The target is glutaredoxin, a small thiol-dependent redox protein.

Target sequence: MFKLYQRERCPYCKPVRELLTDLGVSYININVTKERSERKELIELTGVPFVPALHDGDHILAGRLEDNQHILEYIQQHFSNVKQDVSAK

The site combines a helical stretch ending at T46 with two loop segments, G47 to F50 and G57 to L65, and presents both nonpolar side chains and exposed backbone. The binder is a nanobody, numbered sequentially along its chain.

Starting sequence: QVQLQESGGGLVQAGGSLRLSCAASGSISSFLNIGWYRQAPGKQRELVAVIDGRDIFYADSVKGRFTISRDNAKNTVYLQMDSLRPEDTAVYYCNARSRSPRGEAYWGQGTQVTVSS

Here is the predicted structure of the unmutated complex.
């Protein structure tokens, strides 16, 4: 199960949420505070206070300030592998 | 295996400056991010500044007064602390995060900064 550290109004979080929605992937939403310095759990997990950040139990993908293409690519690749297994008819 | 060693702490008067150094035993470009935390007596450790590739973050309490920088050739990260205040008194720790999938953290031993009023 993905954990997505985010803020709903963050414009950089929106593309990640939309990709998960388009793929029909359930995830745990973890709201972080507006004040970056106070995002203690996120900073402990990734070393930076940036959102979006993704954790799937085995992998931690830290947020970047603006461009989070690495997170989008990870979701796409992971789901495509799972989708192929499930889609075998 | 990864060792981080802080230096440059000490006693300084309010309004003064200090420069902290964090020397790494390996290449600092191999880390995902590297930065500085501090812990004042009776408080939780807090992030002060971090470099993650081209991204830099400063806590609001230090923005405009502290500058983080790195020297890849010397495998060293610096924290230039200007306009120091008594509330900056803390043990300052260097921290690095590996690029591994689990994002392992490495910590230095800390260096004391004391700002007298």
């Amino acid at each position: 199960m993905f954990k997505l550290y985010q803020r709903e109004r963050c414009p950089y979080c929106k593309p990640v949420r939309e990709l998960l929605t388009d793929l029909g992937v359930s995830y745990i939403n973890i709201n972080v505070t507006k004040e970056r310095s106070e995002r203690k759990e996120l900073i402990e997990l990734t070393g930076v206070p940036f959102v979006p950040a993704l954790h799937d139990g085995d992998h931690i993908l830290a947020g970047r300030l603006e461009d989070n293409q690495h997170i989008l690519e990870y979701i796409q690749q992971h789901f495509s592998n799972v989708k192929q297994d499930v889609s075998a008819k | 295996q990864v060792q981080l060693q802080e230096s440059g702490g000490g006693l300084v008067q309010a309004g003064g400056s200090l420069r902290l150094s964090c020397a790494a035993s390996g290449s600092i470009s191999s880390f995902l991010n590297i930065g500085w935390y501090r812990q004042a007596p009776g408080k939780q450790r807090e992030l002060v500044a971090v470099i993650d590739g081209r991204d830099i973050f400063y806590a609001d309490s230090v923005k405009g007064r502290f500058t983080i920088s790195r020297d890849n050739a010397k495998n060293t990260v610096y924290l230039q602390m200007d306009s120091l205040r008594p509330e900056d008194t803390a043990v300052y720790y260097c921290n690095a995060r590996s690029r591994s999938p689990r994002g392992e953290a490495y910590w230095g031993q800390g260096t004391q900064v004391t700002v007298s009023s």

All structures and binding effects here come from prediction, not from laboratory tests. Each candidate is compared with the parent sequence, the best design up to that point.

## Candidate 1

D55N+R97F versus the parent sequence: predicted to be much weaker. In the parent, D55 in CDR2 lies against target F50 and L65 and hydrogen-bonds to the L65 backbone. R97 in CDR3 hydrogen-bonds to the backbone of target I43, E44 and L45, near the helix end, which phenylalanine's side chain cannot do. No reliable complex emerges, and the two effects cannot be separated.

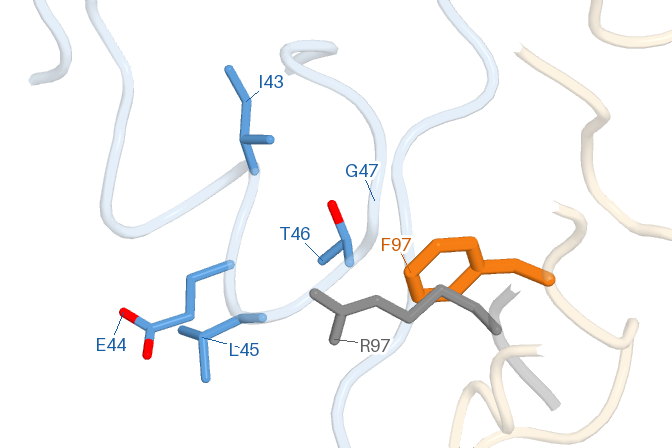
R97F beside target I43 to G47, with the old side chain gray, the new one orange and target residues blue. Only one of the repeated predictions is pictured each time, with dashes for its possible hydrogen bonds; the text counts only contacts that most of the models share.

## Candidate 2

N33T+D55F+P101W is evaluated for binding, and the predicted effect is unfavorable. The binder shifts. In CDR1, T33 keeps asparagine's hydrogen bond to the target T46 backbone but loses contact with G47 and V48. F55 leaves target F50 and L65 for R64. W101 in CDR3 trades proline's contacts with target H59 and I60 for H55 and D58. A new salt bridge from binder D52 to target R64 apparently fails to compensate.

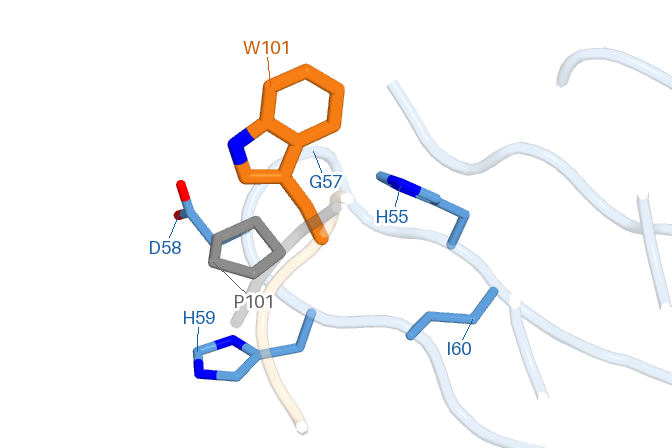
P101W near target H55, D58, H59 and I60, with the old binder laid onto the new pose.

## Candidate 3

For D55V+P101M, the model expects binding to fall. V55 still touches target F50 and L65, but loses the hydrogen bond to L65. M101 keeps the backbone pairing with target I60 and reaches further, to L61 and Y74. The extra nonpolar contact may not repay the lost bond and proline's rigidity.

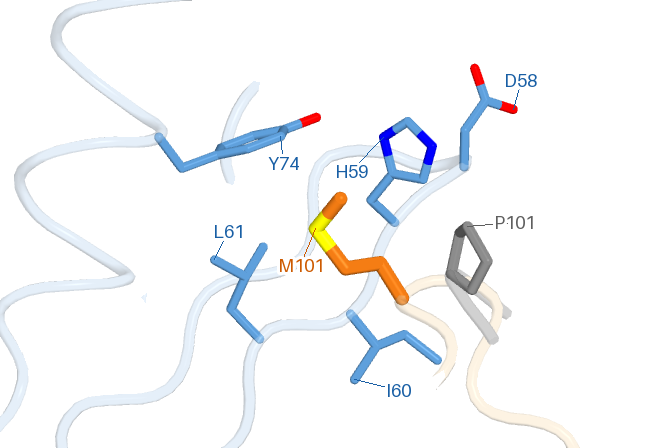
P101M among target H59, I60, L61 and Y74.

## Candidate 4

The binder with N33D+F57W+R97S is expected to bind far less avidly than the parent. The model cannot place it with confidence. Binder F57, in CDR2, normally rests against target R36, S37, P49 and F50, where tryptophan may be too bulky. Serine lacks the reach of R97, and D33 lacks the amide donor of N33.

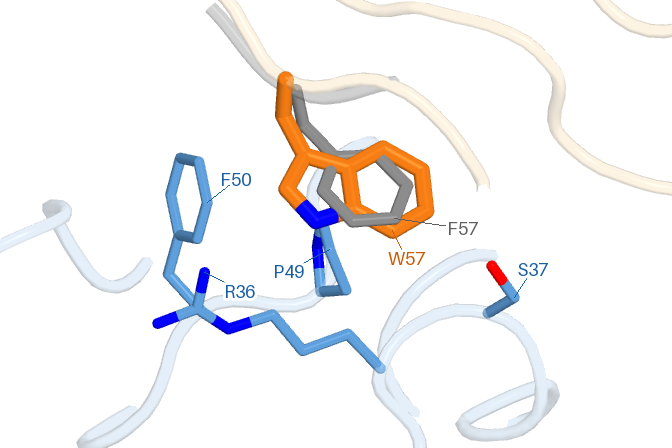
F57W near target R36, S37, P49 and F50, with the variant laid onto the earlier pose.

## Candidate 5

L32S+F57I is predicted to be strongly unfavorable for binding. No dependable pose is found. Binder L32 only grazes target T46 and A62, so suspicion falls on exchanging the flat F57 ring for a branched side chain, although L32 could also support CDR1.

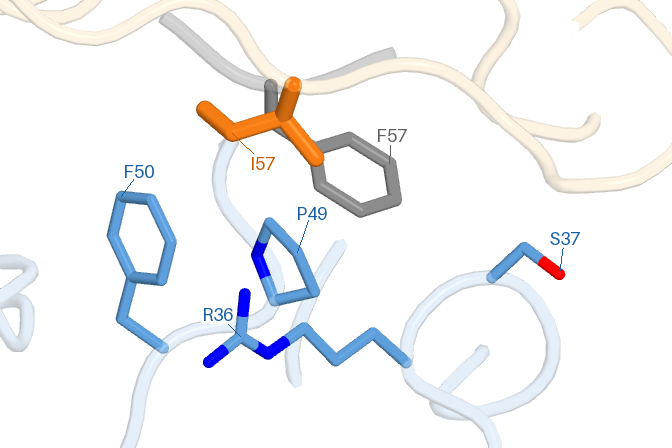
F57I beside target R36, S37, P49 and F50.

## Candidate 6

The N33S+R97Y+P101I variant, set against the parent, is a much weaker binder in the prediction. Its placement is uncertain. Tyrosine's single hydroxyl is unlikely to reproduce arginine's several bonds to the target helix, while serine shortens binder position 33 and isoleucine removes the proline constraint from CDR3.

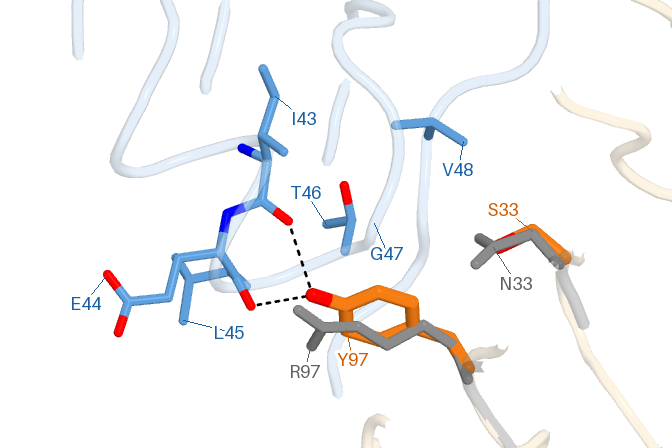
R97Y and N33S along target I43 to V48.

## Candidate 7

F57M+A59G+R102G versus the parent: predicted to be far weaker. No convincing complex forms. Binder A59 has only marginal contact with target S37, as does R102 with target D58 and I60. Two glycines may loosen the loops while flexible methionine fills the F57 site poorly.

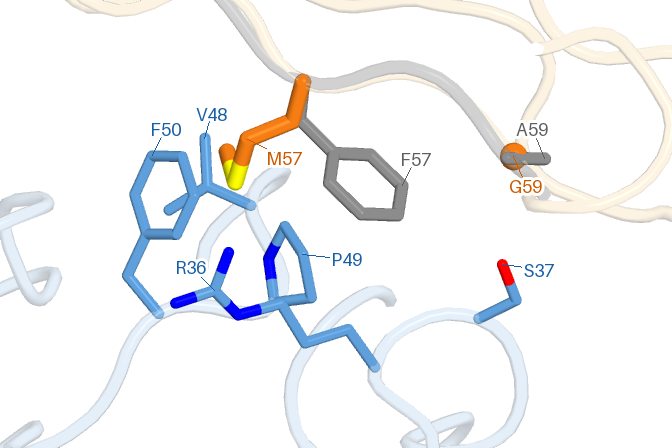
F57M and A59G near target R36, S37, P49 and F50, with the variant laid onto the earlier pose.

## Candidate 8

D55V+R102Y is assessed, and the computed verdict on binding is strongly unfavorable. The pose becomes unreliable. V55 was compatible with a defined complex in candidate 3, which suggests that losing the R102 charge near target D58 matters, alone or in combination. The light contacts of R102 do not establish this.

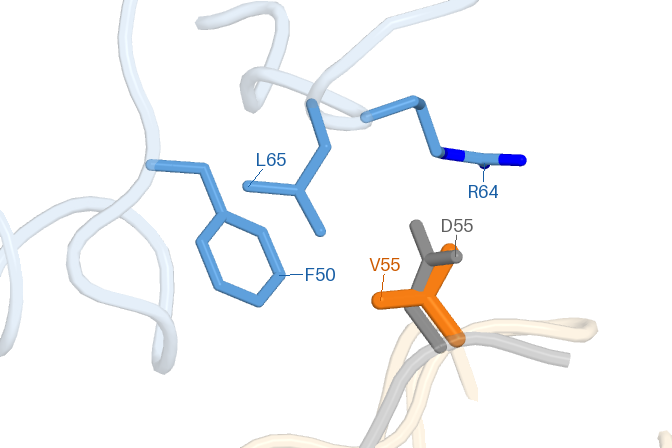
D55V beside target F50, R64 and L65.

## Candidate 9

For N33L+F57M+R97P, the model expects binding to fall sharply. It finds no settled arrangement. Leucine and proline remove the binder side chains that hydrogen-bond to the target backbone from I43 to T46, and methionine removes the ring beside target P49.

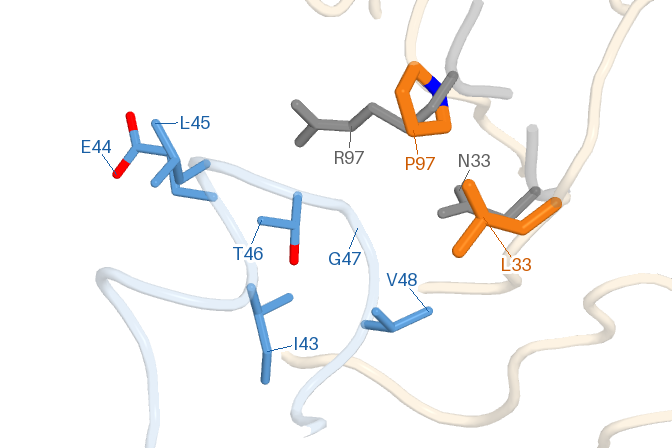
R97P and N33L along target I43 to V48, with the variant laid onto the earlier pose.

## Candidate 10

The binder with D55F+P101W is expected to bind less avidly than the parent. F55 contacts target F50, R64 and L65 without the former hydrogen bond, and W101 again moves to target H55 and D58. Binder N33 loses target G47 and V48, and framework Y37 loses target I43. These two bulky replacements thus shift the pose even without candidate 2's N33T.

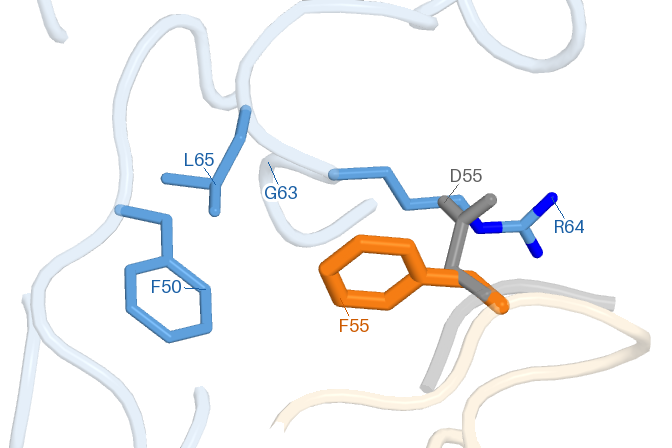
D55F near target F50, R64 and L65, with the old binder laid onto the new pose.

## Candidate 11

F57L+R102I is modelled as highly unfavorable for binding. No trustworthy pose results. Leucine preserves the nonpolar character of binder F57 but not its flat shape, and isoleucine removes the charge near target D58. Either could be responsible.

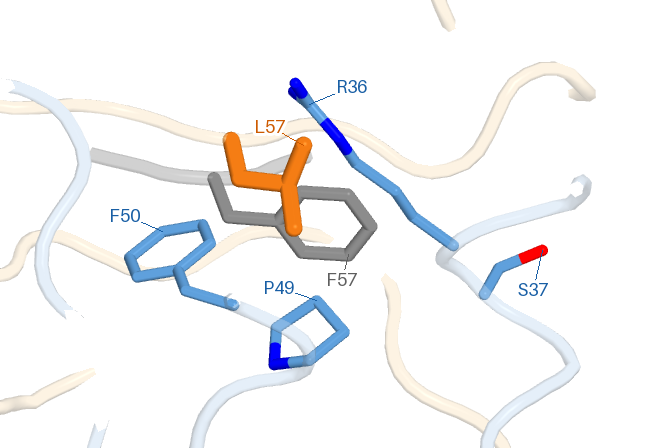
F57L beside target R36, S37, P49 and F50.

## Candidate 12

The D52G+R97S+P101I variant, compared with the parent, is predicted to be a far weaker binder. Its position is unresolved. Glycine removes the binder side chain touching target V48, and isoleucine may reshape CDR3. Serine again seems too short to replace R97 at the target helix.

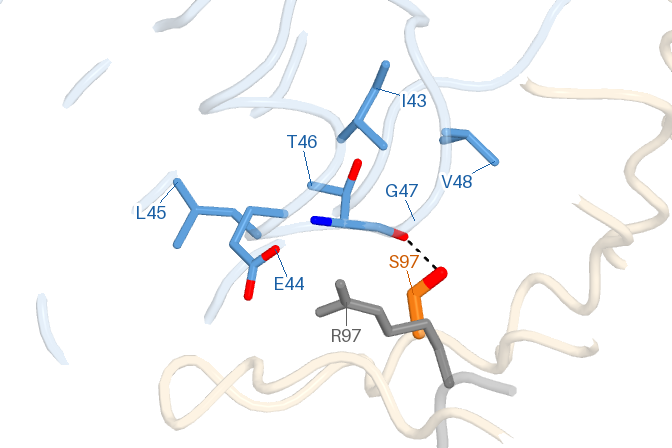
R97S along target I43 to V48.

## Candidate 13

F57I+R97Q versus the parent: much weaker by prediction. Again the complex is poorly defined. Glutamine can donate hydrogen bonds, but is shorter than arginine and uncharged, so it probably caps the target helix less well. The simultaneous loss of the F57 ring prevents a firm attribution.

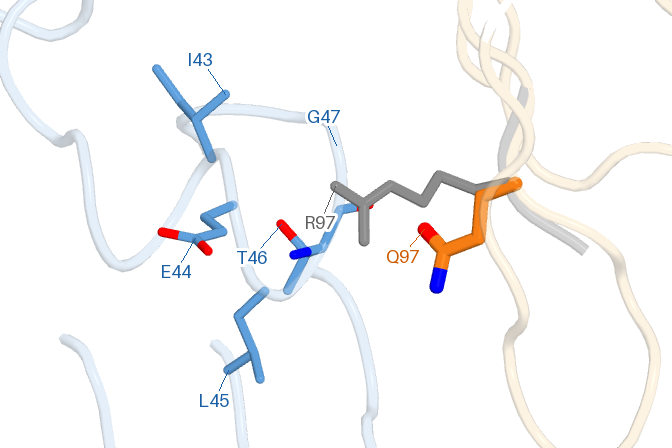
R97Q along target I43 to G47, with the variant laid onto the earlier pose.

## Candidate 14

N33R+G103Q is evaluated for binding, and the predicted effect is favorable. R33 keeps the hydrogen bond to the target T46 backbone and lies along T46, G47 and V48. In CDR3, where glycine made no steady contact, Q103 touches target I60 and hydrogen-bonds to its backbone. These gains plausibly outweigh the lost contacts of binder D52 with target V48 and binder R97 with target G47. This candidate becomes the parent.

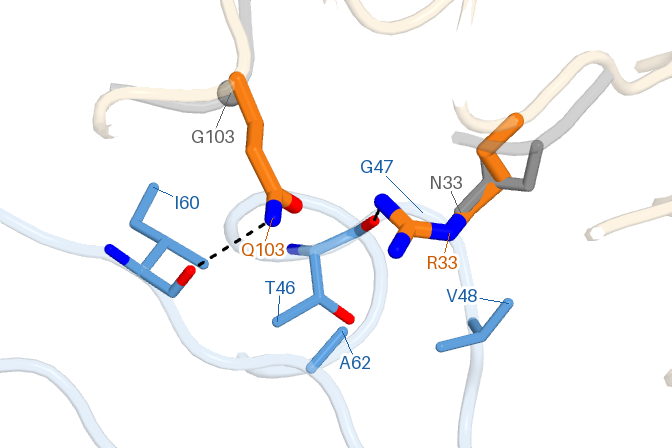
N33R and G103Q near target T46, V48, I60 and A62.

## Candidate 15

For R33F+I56Y+F57G, the model expects binding to drop steeply. No credible pose remains. Phenylalanine cannot supply a side-chain hydrogen bond to target T46, and glycine vacates the site at target R36, P49 and F50. Binder I56 only brushes F50, and a tyrosine there evidently does not compensate.

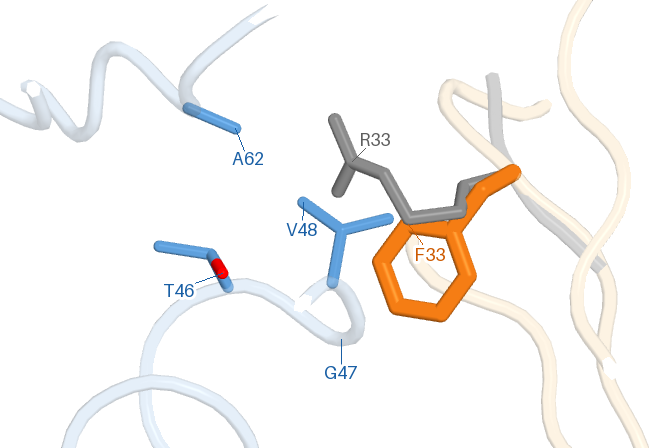
R33F near target T46, G47, V48 and A62, with the variant laid onto the earlier pose.

## Candidate 16

The binder with R33N+D52Q+I56T is expected to bind more avidly than the parent. The restored N33 keeps its bond to target T46 and its contact with V48, while binder R97 regains target G47. D52 had no steady contact in this parent, but the longer, neutral Q52 touches target V48 and hydrogen-bonds to the G63 backbone. T56 only skims target F50 and L65. Q52 is the likeliest contributor, though it is not isolated. This candidate becomes the parent, with Q103 retained.

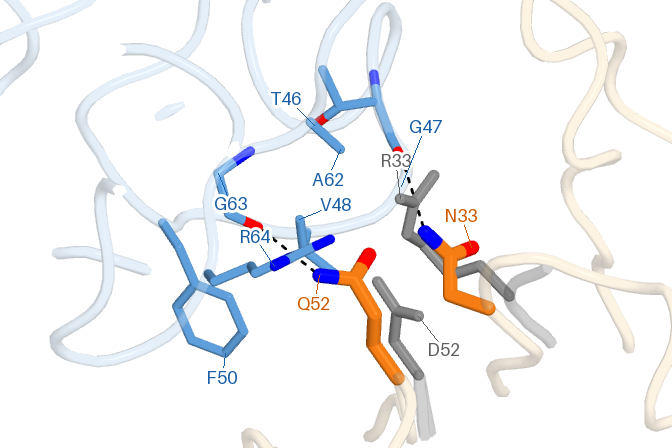
R33N and D52Q near target T46, V48, F50 and G63.

## Candidate 17

D55K+F57K+P101T is predicted to be very unfavorable for binding. The binder has no well-defined placement. Two lysines bring positive charge toward a surface bearing target R36 and R64, while displacing the F57 ring and the D55 carboxylate. Threonine also removes proline's restraint on CDR3.

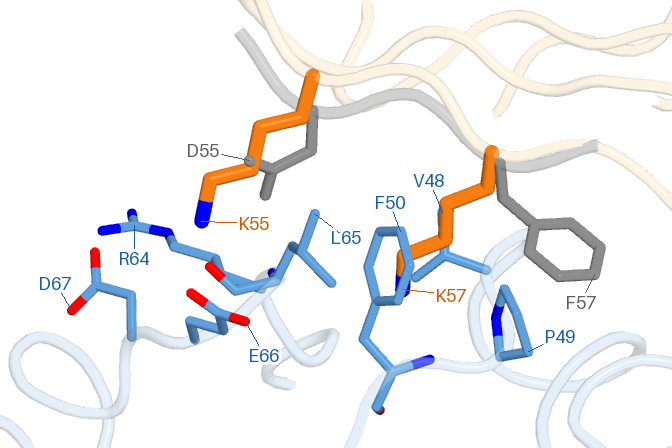
F57K and D55K near target P49, F50, R64 and L65, with the variant laid onto the earlier pose.

## The resulting interface

Candidate 16 is the best design overall. It differs from the start by D52Q+I56T+G103Q and is predicted to bind far better, with a confidently modelled interface.

Final sequence: QVQLQESGGGLVQAGGSLRLSCAASGSISSFLNIGWYRQAPGKQRELVAVIQGRDTFYADSVKGRFTISRDNAKNTVYLQMDSLRPEDTAVYYCNARSRSPRQEAYWGQGTQVTVSS

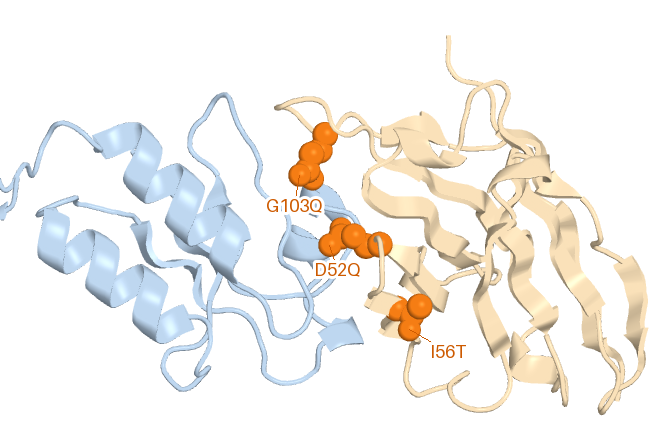
The final complex, with the target pale blue, the binder pale orange and side chains that differ from the start as orange spheres.

The predictions favor a binder that hydrogen-bonds to the target's exposed backbone while covering its nonpolar patches. Binder R97 bonds to target E44 and L45, N33 to T46, Q52 to G63, D55 to L65, and Q103, in this design, to A62. Position 33 accommodates asparagine or arginine, both hydrogen-bond donors. Binder P101 pairs with the target I60 backbone, and R102 now forms a salt bridge with target D58.

For packing, the predictions favor phenylalanine at binder position 57, against target R36, S37, P49 and F50. Binder Y37 and L47 cover target I43, and V50 covers target V48.

The changes to avoid are replacements of binder R97 or F57, which always accompany the loss of a reliable pose, and nonpolar substitutions for D55, P101 or R102. Because every candidate combines replacements, these preferences remain inferences. The predicted gains come with the existing anchors preserved and glutamines placed where they reach unused target backbone.